The target is a putative beta-lactamase-inhibitor-like PepSY-like domain-containing protein.

Target sequence: MAKNISKIMALIFAAGLPFGGLSADEITTDVNRLPRPALEFASKVFPNAKIVGIEIDTSLTKPVEYDVALSDGSKIDFDAGGAWTDVESKYTGVPASILPAAIASYVDSNYKGRKIKSVSKELYGWEVELIDGLELKFDAAGKFVGVDR

Starting antibody Fv, numbered sequentially along each chain: VH: DVQLQESGPSLVKPSQTLSLTCSVTGDSSKSNFWSWIRKFPGNRLEYMGYVLRNGNIYYNPSLKSRISITRDTSKNQYYLDLNSVTTEDTATYYCANSDTGYWGQGTLVTVSA VL: DIVLTQSPATLSVTPGNSVSLSCRASQSVDAYLHWYQQKSHESPRLLIKYATTLQSGIPSRFRGRGRGTRFRLSINSVETEDFGMYFCQQGSSSSETFGGGTKLEIK

Backbone model:
Amino acid sequence: MAKNISKIMALIFAAGLPFGGLSADEITTDVNRLPRPALEFASKVFPNAKIVGIEIDTSLTKPVEYDVALSDGSKIDFDAGGAWTDVESKYTGVPASILPAAIASYVDSNYKGRKIKSVSKELYGWEVELIDGLELKFDAAGKFVGVDR
Amino acid sequence: DVQLQESGPSLVKPSQTLSLTCSVTGDSSKSNFWSWIRKFPGNRLEYMGYVLRNGNIYYNPSLKSRISITRDTSKNQYYLDLNSVTTEDTATYYCANSDTGYWGQGTLVTVSA
Amino acid sequence: DIVLTQSPATLSVTPGNSVSLSCRASQSVDAYLHWYQQKSHESPRLLIKYATTLQSGIPSRFRGRGRGTRFRLSINSVETEDFGMYFCQQGSSSSETFGGGTKLEIK
């Protein structure tokens, strides 16, 4: 299931302070705070959209995570090393080029002309959500396993 | 392939601004990172900053109060301004495409009274 | 900043012999470690990206290995065209840094 990263744009403009607990969220616009692989990915995949906000999620129990907001409304989640885990782009669309070739081919063959709204990658497989809400599931090898209705 | 060429003055006086231009030719359609790098006497290399294709800019924190990187995408040119130079800014200055690892030929800039 | 320490500072070798150059990072850079060559009167040239990926046009006698904090560049059967400076560079953090370099020279 695609990870919901919808809150970062509102947080950047409404509040900048983390709340207490075992996790702390920091919001910044300073791109120096991102790993370089995250900067590369965001700019390569969305060359017409600047990074406009970064939520840094720190936890005593988990590695840091980065939730990145772009000027076109796109959102990208990165792990601590700067590898992406989730991409959402409901206006521009997620480029199929970030998908494994088998998944990109499947979507092109079976859902030609439909924009990809979001992509989530997990150790267990891939979830691809089309703009109309249809969610396609693939296993870790990129083989189609079904739709989620 | 891309080709890069630095241009600008070879001699700058202390307290002045060093201004360099990077002109890019060839196929830059897939290029994502444009960097300014300098090599000091003694072979020490320093990243000064870079501009991404999407317009975000990174500045080395040690230079952040003095450095400006800008671009003109219609001319395919990237610019470096370094303010308030001292003799310690004497170096060979390169522009580079970090995606491909292609560097310009470099330009020696001497800061001297 | 992540400090990259290259050793040795100078390495003298007879052509035909093999060498290994070291780069050590002050903290993990995962696989985001790249190798450059700079010959006299030339611009730096990217040899190896992501610790192990040989770049197009680079001879197969060059090999990169390592992950985390310890990296090596090997040159099997050094040729006369290989003499010059070698730099490692980390691309893990936004504050990218270079090593101090290793000079490869004829023995």

All structures and binding changes here are computer predictions, not laboratory measurements.

## Step 1: heavy 32, light 94

Is the heavy N32→V / light S94→A variant predicted to bind less well than the starting antibody?

No, better binding is predicted, and it becomes the parent sequence. Heavy N32 hydrogen-bonds to target S43 and the E40 backbone, whereas valine rests against target E40 and K44, whose carbon stems may suit it. Light A94 keeps the contact with target N32 but gives up serine's hydrogen bond to the target L34 backbone. Elsewhere, heavy N56 reaches target V31, while heavy L52 and Y59 lose contacts with target S43 and N32, respectively. The lost hydrogen bonds seem dispensable, though neither substitution can be credited alone.

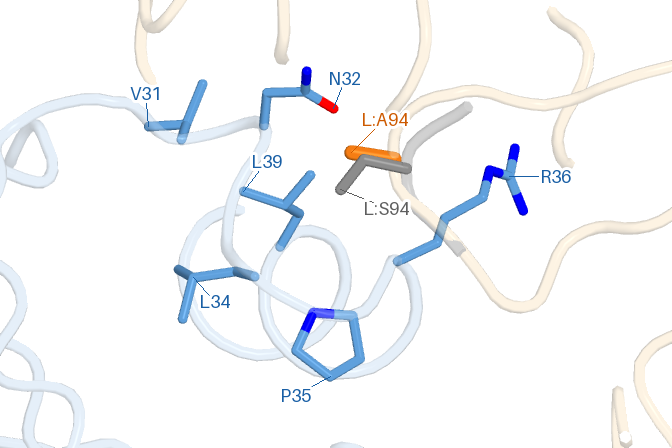
Light S94→A near target N32 and L34, with the old side chain gray, the new one orange and target residues blue. Throughout, dashed lines are the polar contacts of just the one model drawn; a bond that most other predictions lack is treated as absent in the text.

## Step 2: heavy 53, light 92

Does the heavy R53→Y / light S92→Q variant still hold onto the target as well as before?

No, it is predicted to hold on far less well. In the parent sequence, heavy R53 lies against target P47 and hydrogen-bonds through its backbone to target S43, while light S92 pairs backbone to backbone with target R36. The new side chains may disturb these close approaches, but the variant cannot be placed reliably enough to tell.

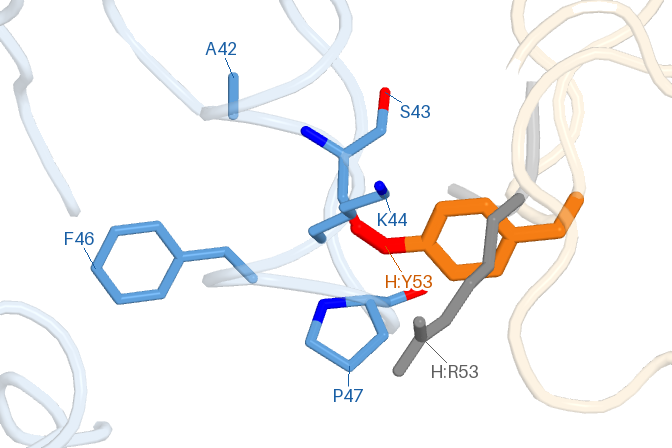
Heavy R53→Y beside target S43 and P47.

## Step 3: heavy 33

Could you tell me whether heavy F33→W is likely to hurt the interaction?

Yes, it is predicted to hurt badly, leaving no trustworthy bound structure. Heavy F33 sits against target R36 and E40. Tryptophan is also aromatic, so its larger ring system probably exceeds the room available.

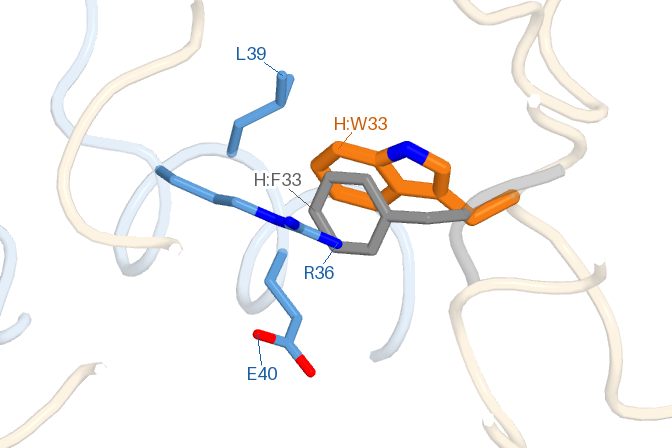
Heavy F33→W with target R36, L39 and E40.

## Step 4: heavy 52 and 53

Is the heavy L52→F / heavy R53→H variant a weaker or stronger partner?

Much weaker, the prediction suggests, and its position on the target is uncertain. Heavy L52 normally meets target L39, and heavy R53 meets target P47. Rigid rings may fit here less readily than flexible chains, though either substitution could be responsible.

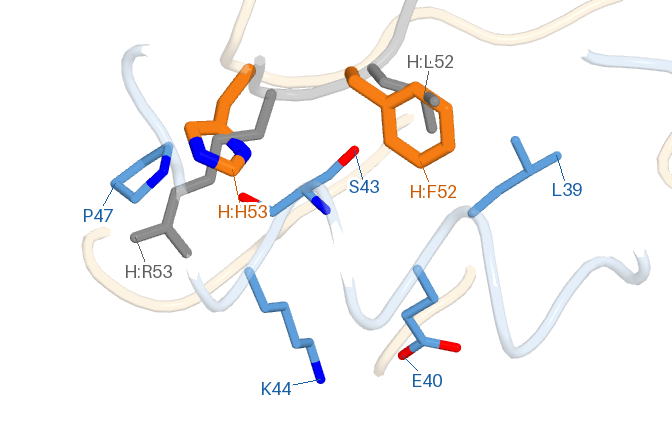
Heavy L52→F / heavy R53→H near target L39, S43 and P47.

## Step 5: heavy 52 and 56

Should I expect heavy L52→T / heavy N56→F to boost binding?

No, expect a steep decline. No dependable complex emerges, so the old contacts are the only guide. Heavy N56 nestles against target V31, K50 and I51 and hydrogen-bonds to the I51 backbone, which a phenylalanine side chain cannot do. Threonine at heavy 52 may also be too short and polar for target L39.

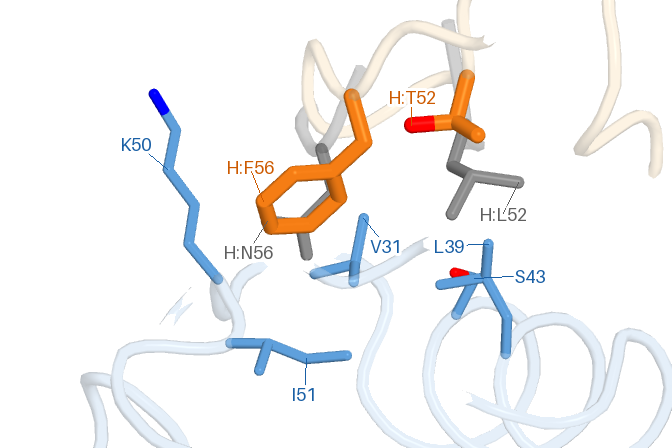
Heavy L52→T / heavy N56→F with target V31, L39, K50 and I51.

## Step 6: heavy 32, light 93

Would heavy V32→W / light S93→D tighten or loosen the grip?

Loosen it greatly, by prediction, with no clear binding arrangement remaining. Tryptophan may crowd target E40 and K44, where valine fits. Light S93 only grazes target R36, and offering that arginine a negative charge does not rescue the pair.

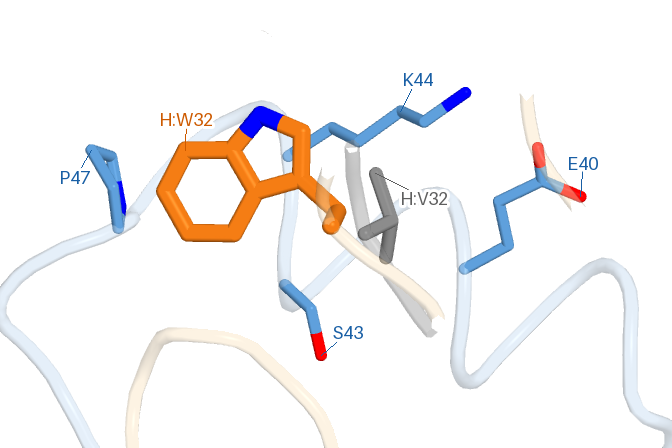
Heavy V32→W near target E40, S43 and K44.

## Step 7: heavy 98

Would the heavy S98→V variant be expected to bind less well than the parent sequence?

No, comparable binding is predicted, and the substitution is not kept. Serine brushes target R36, while valine makes no consistent contact. Heavy D99 gains a salt bridge to target R36 and heavy F33 reaches target L39, without evident net benefit.

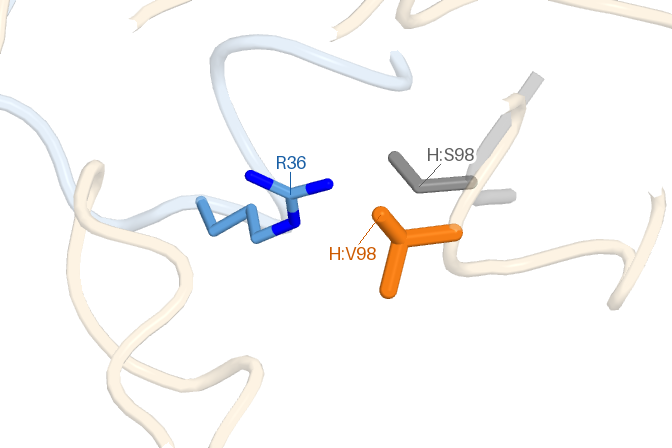
Heavy S98→V beside target R36.

## Step 8: heavy 53 and 98

Does the heavy R53→K / heavy S98→T variant hold on as well as before?

Yes, and it is predicted to do even better, so both substitutions join the parent sequence. Lysine preserves arginine's charge, its backbone hydrogen bond to target S43 and its contact with target P47. Threonine adds a hydrogen bond to target R36. It is branched like valine but has serine's hydroxyl, which it may position better, although its share of the gain is not isolated.

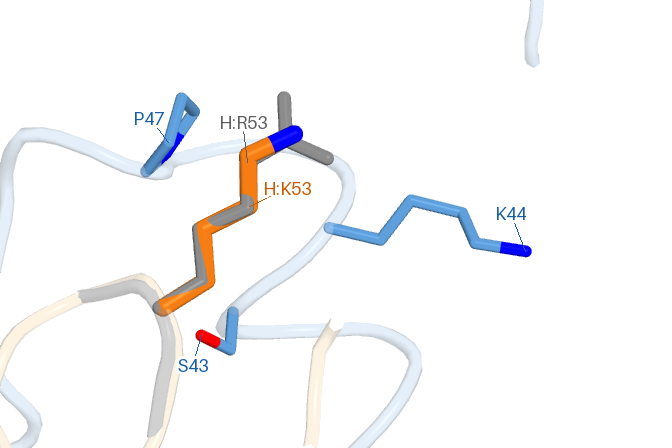
Heavy R53→K with target S43, K44 and P47.

## Step 9: light 32 and 93

Could you say whether light Y32→V / light S93→G is likely to hurt?

Yes, a large loss is predicted. Valine still touches target P37, and light 93 shifts from skimming target R36 to skimming target N32 and L34. However, target R36 loses its backbone hydrogen bond with light S92 and its close fit against light E96. The light chain seems to shift, and new polar links from light K49 and Y50 to target E40 do not compensate.

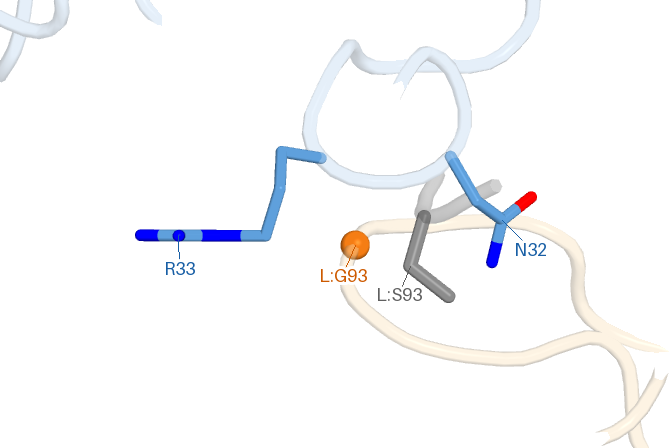
Light S93→G near target N32 and R33, with the old binder overlaid on the new pose.

## Step 10: heavy 58

Is the heavy Y58→V variant a weaker or stronger partner?

Stronger, according to the prediction, and it becomes the parent sequence. Tyrosine leans on target N32, whereas valine only just reaches target V31, N32 and L39. Heavy N56 also loses touch with target V31. These contacts do not explain the gain; perhaps removing the ring relieves crowding.

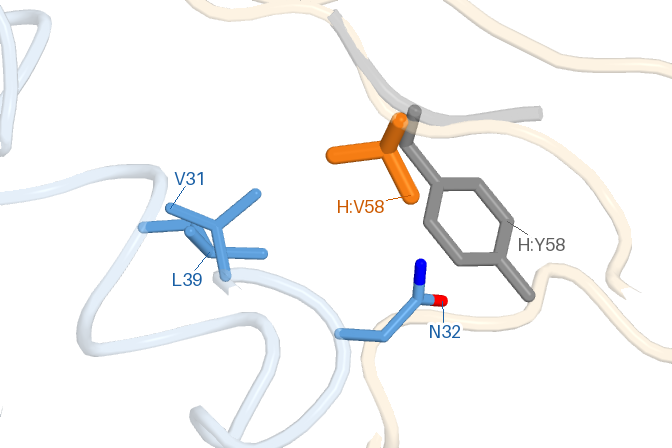
Heavy Y58→V facing target V31, N32 and L39.

## Step 11: heavy 56, light 50

Should I expect heavy N56→L / light Y50→Q to boost binding?

No, expect a sharp drop. Leucine touches target V31 but forfeits asparagine's contacts with target K50 and I51, including the backbone hydrogen bond. Heavy K53 and N54 also stop resting on target P47 and A49, respectively. Light 50 loses only a faint contact with target E40, so the heavy substitution seems the likelier cause.

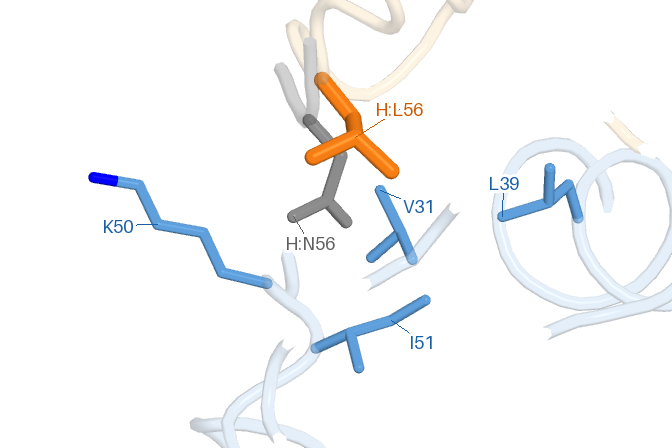
Heavy N56→L near target V31, K50 and I51.

## Step 12: heavy 52 and 99

Would heavy L52→H / heavy D99→E tighten or loosen the grip?

It is expected to loosen it severely, and no convincing complex is modelled. Histidine brings a polar ring to the position facing hydrophobic target L39. Heavy D99 already lies near the like-charged target E40, and the longer glutamate might worsen that repulsion.

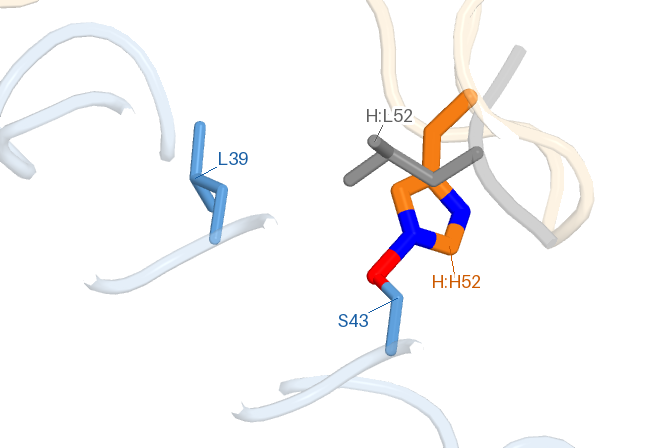
Heavy L52→H beside target L39 and S43.

## Step 13: heavy 55 and 58

Is weaker binding predicted for heavy G55→K / heavy V58→L?

No, similar binding is expected, and the parent sequence stays. Lysine, like glycine, hardly meets target K50. Leucine settles against target V31, N32 and L39, and heavy L52 regains target S43, so fuller contact need not mean a better design.

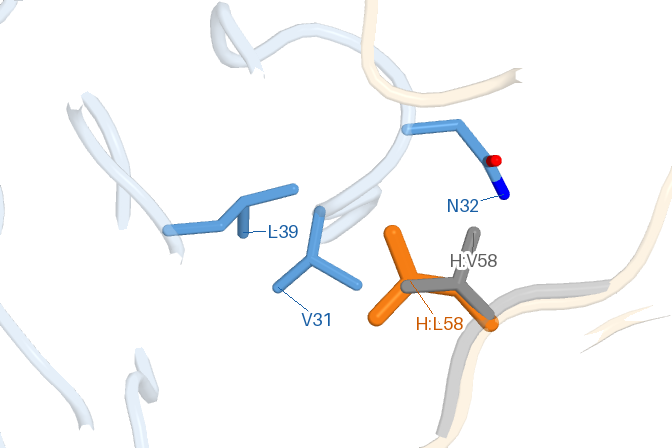
Heavy V58→L with target V31, N32 and L39.

## Step 14: heavy 50 and 56

Does the heavy Y50→R / heavy N56→T variant still hold on as well?

No, its predicted hold is far weaker. Tyrosine lightly touches target R36 and L39, whereas arginine presses a like charge against R36. Threonine trades target K50 and I51 for V31, losing the backbone hydrogen bond. Heavy T98 also loses its bond to target R36, though heavy D99 gains a salt bridge there. Repulsion and the missing bonds may both contribute.

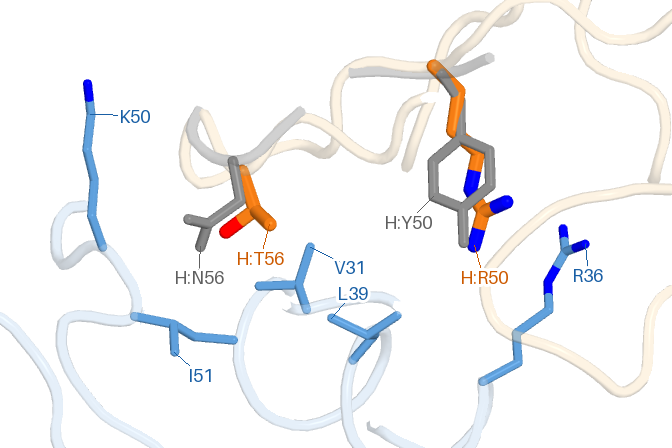
Heavy Y50→R / heavy N56→T near target V31, R36, K50 and I51.

## What does this target want?

The best design comes from step 10 and carries heavy N32→V / heavy R53→K / heavy Y58→V / heavy S98→T / light S94→A. It is predicted to bind far better than the starting antibody, with a confidently modelled interface.

Final sequence: VH: DVQLQESGPSLVKPSQTLSLTCSVTGDSSKSVFWSWIRKFPGNRLEYMGYVLKNGNIVYNPSLKSRISITRDTSKNQYYLDLNSVTTEDTATYYCANTDTGYWGQGTLVTVSA VL: DIVLTQSPATLSVTPGNSVSLSCRASQSVDAYLHWYQQKSHESPRLLIKYATTLQSGIPSRFRGRGRGTRFRLSINSVETEDFGMYFCQQGSSASETFGGGTKLEIK

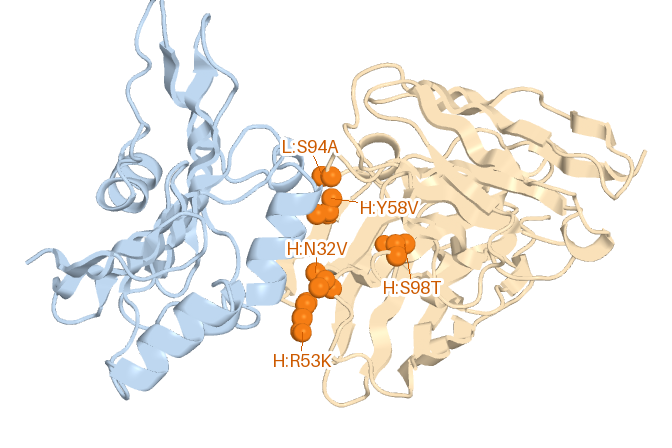
The final complex, with the target pale blue, the binder pale orange and side chains that differ from the start as orange spheres.

The predictions favor surrounding target R36 with phenylalanine at heavy 33, a threonine hydroxyl at heavy 98, a negative charge at light 96 and the backbone of light S92. Nearby, light Y32 covers target P37 and light A94 meets target N32. They also favor asparagines at heavy 54 and 56, which hydrogen-bond to the backbone of target A49 and I51, with lysine at heavy 53 along target P47. Modest aliphatic side chains suit heavy 32, 52 and 58.

They argue most directly against tryptophan at heavy 33. Less certainly, because these substitutions come in pairs, they disfavor replacing heavy L52 or N56, putting rings at heavy 32 or 53, placing a positive charge beside target R36, and shrinking light 32 and 93 together.